The target is a DUF3067 domain-containing protein. The site considered here spans a β-strand, two helical stretches and the loops beside them.

Target sequence: MTGEDLRQLLLNKWGRSYDVQLRRTQGKIFLQVMWKYLEQASFPLSEAEYKAHLDSIASYLNEFGGVGQVRTYITQTRDRPRLGKAVSIPLDLGERASEWLL

The binder is an antibody Fv, starting from these sequences: VH: EVQLVESGGGLVQPGGSLRLSCAASGFTFSEFKMNWVRQAPGKGLEWVGEIRNKKKSYTTHYAESVKGRFTISRDDSKNSLYLQMNSLKTEDTAVYYCARLGAAKLLWIIDDEKEDPWGQGTTVTVSS VL: DIVMTQTPLSLSVTPGQPASISCKSSQSLLASLGVLFLNWVLQKPGQSPQRLIYEASYLDSGVPDRFSGSGSGTDFTLKISRVEAEDVGVYYCMQLFSLPTFGQGTKLEIK

This is the structural model for those sequences.
């Protein structure tokens, strides 16, 4: 998965280039699809910065084995990002990531 | 707010047994790997062993110096970590700490559980 | 097991003077994504150990900026730019690349 693949997944599902972040909370790791998106006038990153950010997130998903989980979850969910409420995708990380993060 | 509190230390004769407990609060104990670390009088820190969470089937690992004599267990419903010590030797005399030894904190991860808490320790003395 | 070797094992410093502690690992602690599995832990007299620096160079919350960590691979350094009385204790490097192991500790005293 590349950052562009991740962006296309978001665009195909919701029609927006949503911001994303990785979060550790309650001993679990999530990919959070945030309610802010690139197409907003107030979005703080340029398109180039946004693409670089998604490339970084995608590389972490590739390293830790989260790619399939993200695709499946986004495809199946009926939720969308809303103000104050991210779509939080739980990740079951591979052995290496579990050694490092938990 | 995050706390680890050890108990169960005391005086025991060589060859004896002792069980240490560690009560955890302020975090989701069941999701974390937990560790025992000890410190002999006037000596440095020595890692004793670890126990993984339920997702990792509660797998344990031990330092060679204690393998076969010590057993780590946990009860996630009681937020408690245990160390069963058997066939104790005088060289096992130490302060025993429970600890959550953090893995990496990656800069791009927003981390709500960034602390590496240690307990205050419980003293085990193995002496004739 | 990854062997962690600290030098010096003891350090006596006049207040206001710098201090430097070396830690060497028997294997590289550099993982993918640029992560360094090296922490520094301080044990003050009569206290439990506490983490001071994580991932070789990042200060924990509340740690004064006179502390710094550096290094990569197998060679790591903790520096204190101006030692104060509250800095006394034993400093340990610790690796988390595999099953955790500690250096021997460096005792810092005020001269």
């Amino acid at each position: 998965m590349t950052g562009e693949d991740l962006r296309q997944l978001l665009l195909n599902k919701w029609g927006r280039s949503y911001d994303v972040q990785l979060r550790r909370t309650q001993g679990k790791i999530f990919l959070q699809v945030m309610w802010k998106y690139l197409e907003q006038a107030s979005f703080p990153l340029s398109e180039a910065e946004y693409k670089a950010h998604l490339d970084s997130i995608a590389s972490y998903l590739n390293e830790f084995g989260g790619v399939g989980q993200v695709r499946t979850y986004i495809t199946q969910t009926r939720d969308r990002p809303r103000l104050g409420k991210a779509v939080s995708i739980p990740l079951d990380l591979g052995e290496r990531a579990s050694e490092w993060l938990l | 707010e995050v706390q680890l509190v050890e108990s169960g230390g005391g005086l025991v004769q060589p060859g004896g047994s002792l069980r240490l407990s560690c009560a955890a609060s302020g975090f989701t104990f069941s999701e974390f790997k937990m560790n025992w670390v000890r410190q002999a009088p006037g000596k440095g820190l020595e890692w004793v062993g670890e126990i993984r969470n339920k997702k990792k089937s509660y797998t344990t690992h031990y330092a060679e110096s204690v393998k076969g004599r010590f057993t780590i267990s946990r009860d996630d419903s009681k937020n408690s970590l245990y160390l069963q010590m058997n066939s104790l030797k005088t060289e096992d005399t130490a302060v025993y700490y429970c600890a959550r030894l953090g893995a990496a904190k990656l800069l791009w991860i927003i981390d709500d559980e960034k602390e590496d808490p240690w307990g205050q320790g419980t003293t085990v003395t193995v002496s004739s | 097991d990854i062997v962690m070797t600290q030098t010096p094992l003891s350090l006596s410093v006049t207040p206001g003077q710098p201090a430097s502690i070396s830690c060497k690992s028997s294997q590289s602690l550099l993982a993918s994504l640029g992560v360094l599995f090296l922490n520094w832990v301080l044990q003050k007299p009569g206290q439990s150990p506490q983490r001071l620096i994580y991932e070789a160079s990042y200060l924990d919350s509340g740690v004064p900026d006179r502390f710094s960590g550096s290094g990569s691979g197998t060679d790591f350094t903790l520096k204190i730019s101006r030692v104060e009385a509250e800095d006394v204790g034993v400093y340990y490097c610790m690796q988390l690349f595999s099953l955790p192991t500690f250096g021997q500790g460096t005792k810092l005293e005020i001269k």

Numbering is sequential along each chain, and binder residues are marked VH or VL. Every complex described here is a computed model and every outcome a prediction drawn from it, with nothing measured. Each design is compared with the parent, meaning the best design so far. The first parent has no reliably predicted position on the target.

Problem: How does VH K55Y+I110W, which puts aromatic rings in CDR-H2 and CDR-H3, compare with the parent?

Solution: It underperforms in silico, and both mutations are dropped. Neither design is placed reliably on the target, so contacts cannot explain the result, and neither mutation can be blamed alone.

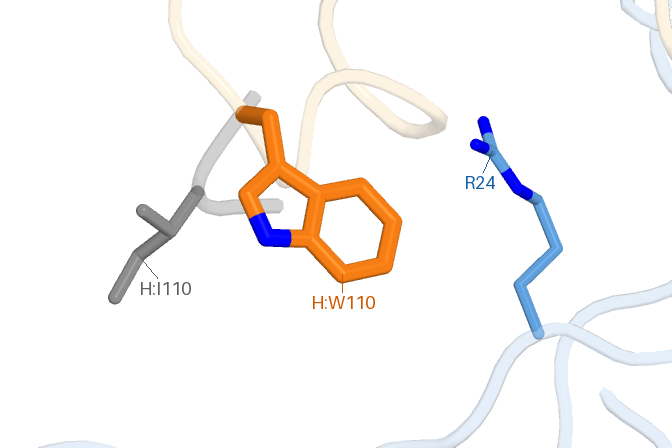
VH I110W near target Arg24, with the parent laid onto the new pose, the old side chain in gray, the new in orange and the target residue in blue. Here and below, any dashes link polar atoms that lie close in one sampled model; the text counts only contacts that most of the models share.

Problem: What follows from VH L107K, which replaces a hydrophobic CDR-H3 residue with a charged one?

Solution: The design outperforms the parent in silico and takes its place. The model now settles on a binding position, in which VH Lys107 only grazes target Tyr60. So light a contact does not by itself explain the gain.

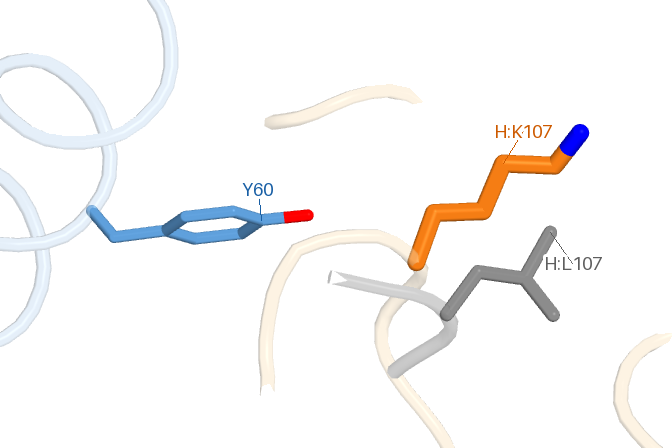
VH L107K beside target Tyr60.

Problem: How does the design fare with VH K33W in CDR-H1?

Solution: It underperforms by a wide margin in silico, so lysine stays. VH Lys33 lightly contacts target Glu99 and Leu102, whereas with tryptophan the placement of the whole Fv becomes uncertain. A slim, positive side chain probably suits the space beside that glutamate better than a bulky, neutral ring.

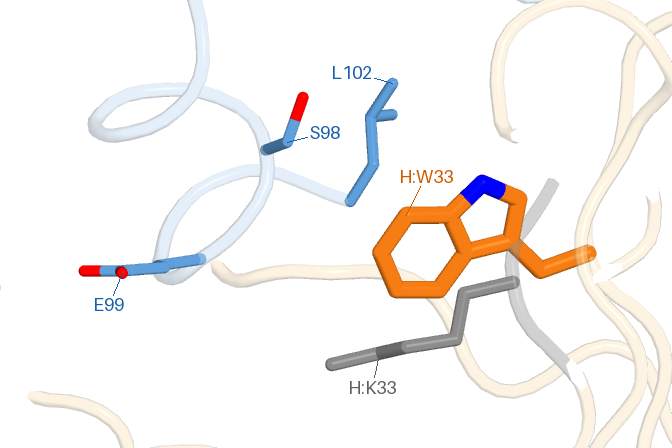
VH K33W with target Ser98, Glu99 and Leu102.

Problem: What happens when VH G102V adds a branched side chain to CDR-H3?

Solution: This design outperforms in silico and becomes the parent. VH Gly102 has no consistent partner, but valine rests against target Leu101. Nearby, VH Ala103 gains a backbone hydrogen bond with target Trp100, and VH Leu106 settles against the same residue. VH Lys55 also gains a hydrogen bond to the backbone of target Leu93, while VH Glu113 loses contact with target Thr25. Valine may both fill a hydrophobic gap and steady the loop.

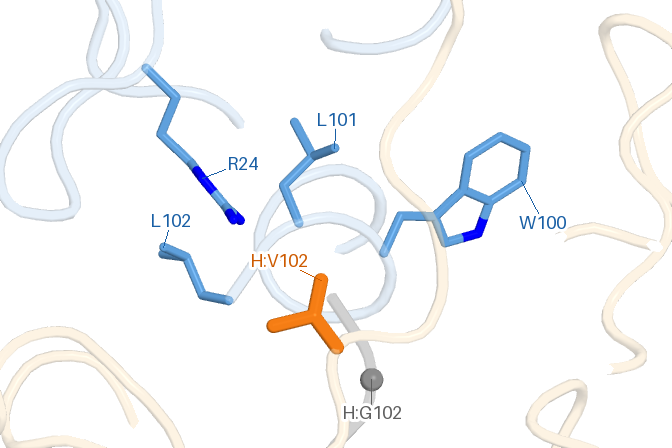
VH G102V among target Arg24, Trp100, Leu101 and Leu102.

Problem: What is the effect of an acidic residue in CDR-H3, introduced by VH I110D?

Solution: The design greatly underperforms in silico and is set aside. VH Ile110 pairs its backbone with target Leu22 and Arg24 and lies against Gln21 and Arg23. Aspartate keeps the pairing and forms a salt bridge with target Arg23, but loses Gln21. VH Lys107, Trp108 and Ile109 also lose interactions with target Tyr60. The new charge pair apparently cannot replace isoleucine's support of the loop.

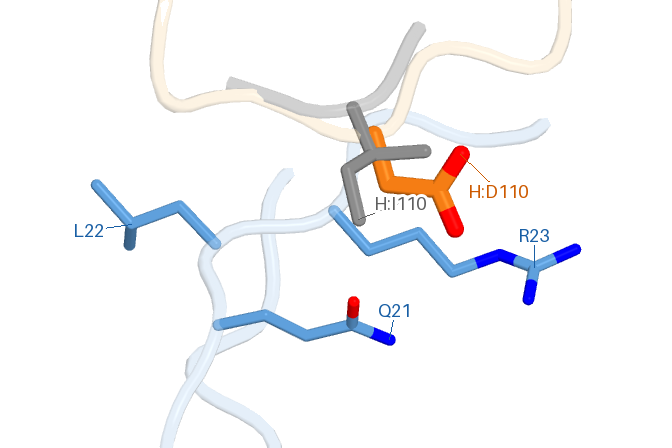
VH I110D alongside target Gln21, Leu22 and Arg23.

Problem: Where does VH F32L, which removes a CDR-H1 ring, rank?

Solution: It underperforms the parent in silico, and phenylalanine is kept. VH Phe32 touches both target Gly27 and Leu102, while leucine reaches only Leu102. Also lost are the links from VH Glu31, Lys55 and Val102 to target Lys28, Leu93 and Leu101, respectively. The ring seems to brace the binder across two parts of the site.

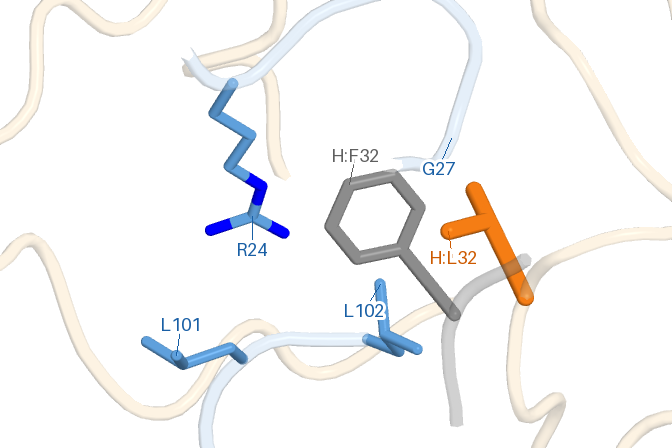
VH F32L with target Arg24, Gly27, Leu101 and Leu102.

Problem: What does VL S32Y do in CDR-L1?

Solution: In silico it underperforms, leaving the parent unchanged. VL Ser32 hydrogen-bonds to target Glu63. Tyrosine trades that bond for packing against target Glu63, Arg96 and Trp100, and hydrogen bonds from VH Lys55, Lys107 and Glu113 disappear. The larger residue may shift the Fv enough to cost it contacts elsewhere.

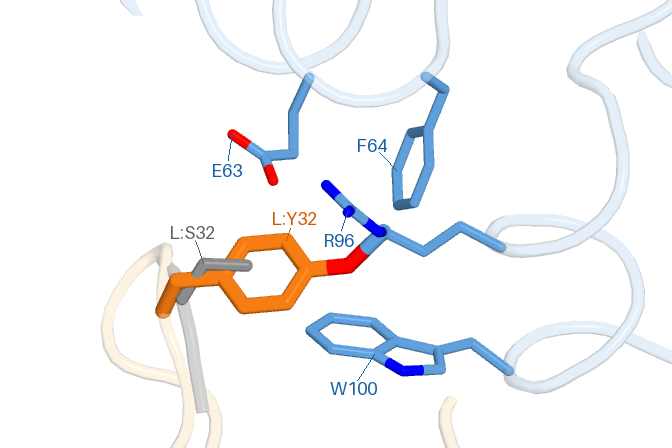
VL S32Y near target Glu63, Phe64, Arg96 and Trp100.

Problem: How does the CDR-H1 charge reversal VH E31K turn out?

Solution: The design underperforms in silico and is not carried forward. Both residues lie against target Gly27, but only VH Glu31 forms a salt bridge with target Lys28. Replacing that attraction with a like charge is the probable cost.

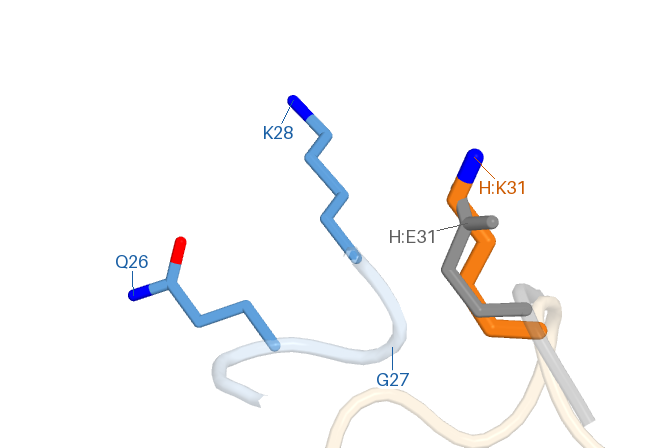
VH E31K beside target Gln26, Gly27 and Lys28.

Problem: What comes of changing two CDR-H3 positions with VH A104P+E113D?

Solution: The pair underperforms heavily in silico, and neither mutation is kept. VH Ala104 makes a backbone hydrogen bond with target Trp100. Proline, which has no amide hydrogen, loses it and only skims the surface. VH Asp113 preserves glutamate's hydrogen bonds to the backbone of target Gln26 and Gly27, and contacts grow around that loop, while others to target Leu93, Leu101 and Leu102 are lost. Proline is a plausible cause, but the two mutations are not tested separately.

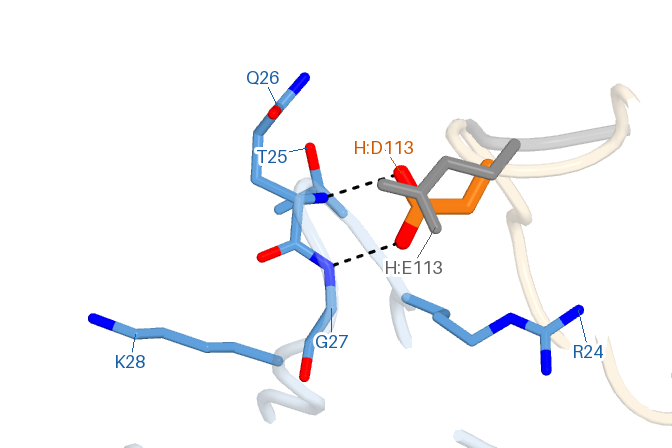
VH E113D with target Arg24, Thr25, Gln26, Gly27 and Lys28.

Problem: How does VH K55W in CDR-H2 compare with the parent?

Solution: It underperforms sharply in silico, so the parent stands. VH Lys55 forms a salt bridge with target Asp92 and a hydrogen bond to the backbone of target Leu93, while tryptophan finds no lasting contact. This loop of the target appears to favor a flexible side chain tipped with a positive charge.

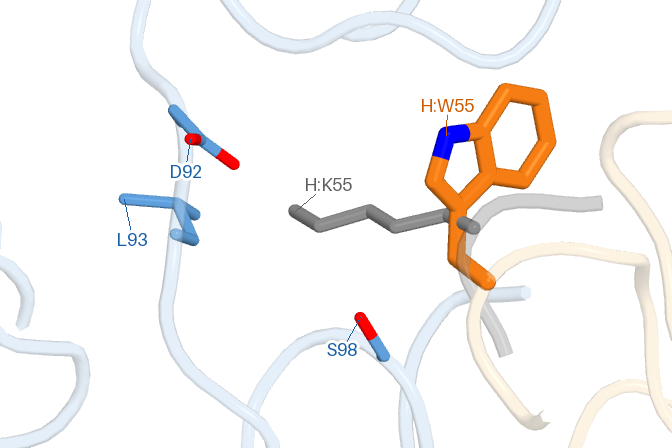
VH K55W near target Asp92, Leu93 and Ser98.

Problem: What happens with tyrosine in CDR-H3, through VH I110Y?

Solution: This design underperforms in silico, and isoleucine remains. Tyrosine keeps the backbone pairing and the contact with target Arg23 but loses Gln21, and the backbones of VH Lys107 and Trp108 stop bonding to target Tyr60. Aspartate shares these losses, suggesting that isoleucine's β-branched, hydrophobic shape suits this strand pairing.

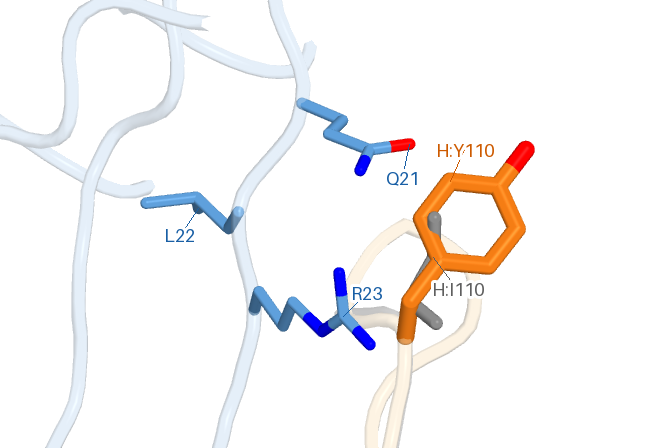
VH I110Y alongside target Gln21, Leu22 and Arg23.

Problem: What results from exchanging one CDR-H3 aromatic for another, VH W108Y?

Solution: The design outperforms in silico and is the new parent. Tyrosine gives up tryptophan's contact with target His53 and its hydrogen bond to Ser56, yet still sits against target Ser56 and Tyr60 and keeps its backbone bond to Tyr60. Elsewhere, VL Ser32 gains a hydrogen bond to target Arg96, and VL Leu33 meets target Phe64. The smaller ring may let CDR-L1 seat more closely.

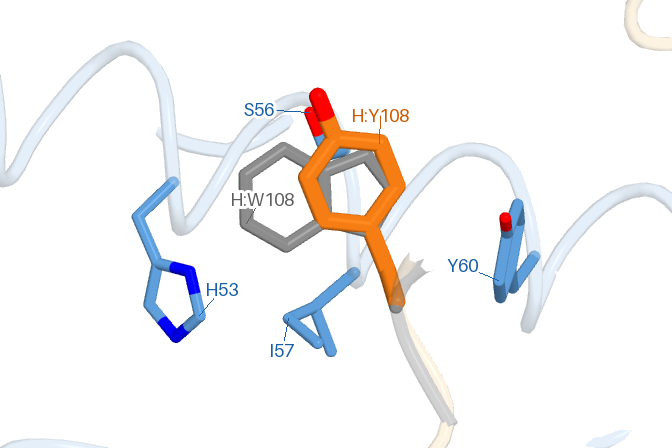
VH W108Y with target His53, Ser56, Ile57 and Tyr60.

Problem: How does the CDR-H2 combination VH R52K+K56L fare?

Solution: It outperforms the parent in silico, and both mutations are carried forward. VH Lys52 keeps arginine's salt bridge with target Glu99. VH Leu56 exchanges lysine's salt bridges to target Glu95 and Glu99 for packing against Glu95, Ser98 and Glu99. Leucine may fit well over the nonpolar parts of those side chains, although neither mutation can be credited alone.

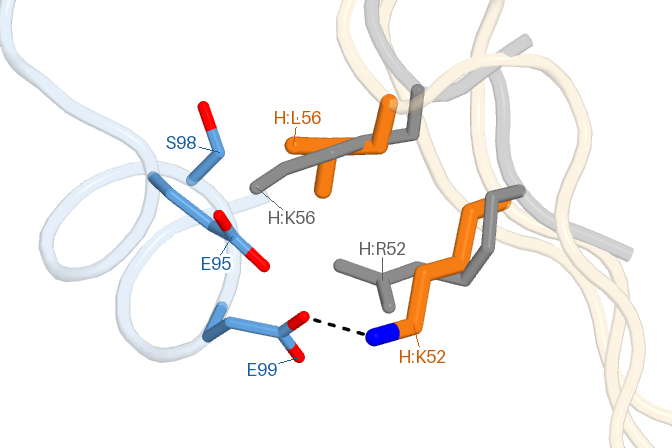
VH R52K+K56L beside target Glu95, Ser98 and Glu99.

Problem: What is the effect of VL L33Y in CDR-L1?

Solution: In silico the design underperforms by a large margin, and leucine is retained. VL Leu33 nestles among target Ser59, Tyr60, Glu63 and Phe64. Tyrosine adds hydrogen bonds to target Glu63 and the Ser59 backbone but loses Phe64. Meanwhile, VL Ser32 loses its bond to target Glu63, VL Val35 leaves target Trp100, and VH Lys107 loses its bond to target Tyr60. The new polar contacts seem not to repay the disturbance.

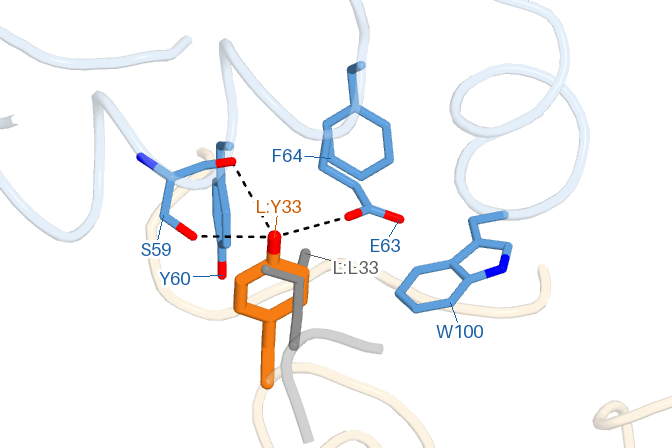
VL L33Y among target Ser59, Tyr60, Glu63, Phe64 and Trp100.

The best design overall carries VH R52K+K56L+G102V+L107K+W108Y. It far outperforms the start in silico, and its interface is predicted with confidence.

Final sequences: VH: EVQLVESGGGLVQPGGSLRLSCAASGFTFSEFKMNWVRQAPGKGLEWVGEIKNKKLSYTTHYAESVKGRFTISRDDSKNSLYLQMNSLKTEDTAVYYCARLVAAKLKYIIDDEKEDPWGQGTTVTVSS VL: DIVMTQTPLSLSVTPGQPASISCKSSQSLLASLGVLFLNWVLQKPGQSPQRLIYEASYLDSGVPDRFSGSGSGTDFTLKISRVEAEDVGVYYCMQLFSLPTFGQGTKLEIK

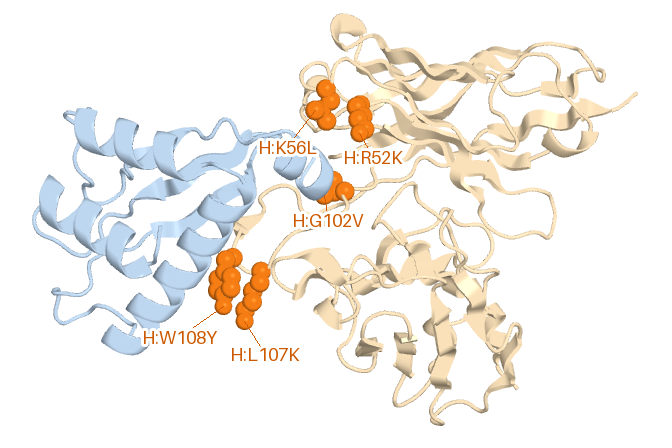
The whole final complex, with the target in pale blue, the binder in pale orange and the side chains that differ from the start as orange spheres.

Against this target, the predictions favor a CDR-H3 that pairs with the strand at target Leu22 and Arg24, with isoleucine at VH 110 and acidic VH Asp111 and Asp112 meeting the strand's arginines. Aliphatic VH Val102, Leu106 and Ile109 cover the hydrophobic surface around target Tyr60, Trp100 and Leu101, while the backbones of VH Ala103 and Ala104 bond to target Trp100. Beside target Tyr60, lysine is preferred to leucine at VH 107, and tyrosine to tryptophan at VH 108.

Around that core, the models favor matched charges: VH Glu31 with target Lys28, VH Lys33 and Lys52 with target Glu99, and VH Lys55 with target Asp92. They also favor an aromatic at VH 32, a small polar residue at VL 32 and leucine at VL 33, and they accept leucine at VH 56 alongside VH Lys52. The changes to avoid are large rings at VH 33, 55 and 110 or VL 32 and 33, aspartate at VH 110, a positive charge at VH 31, and possibly proline at VH 104.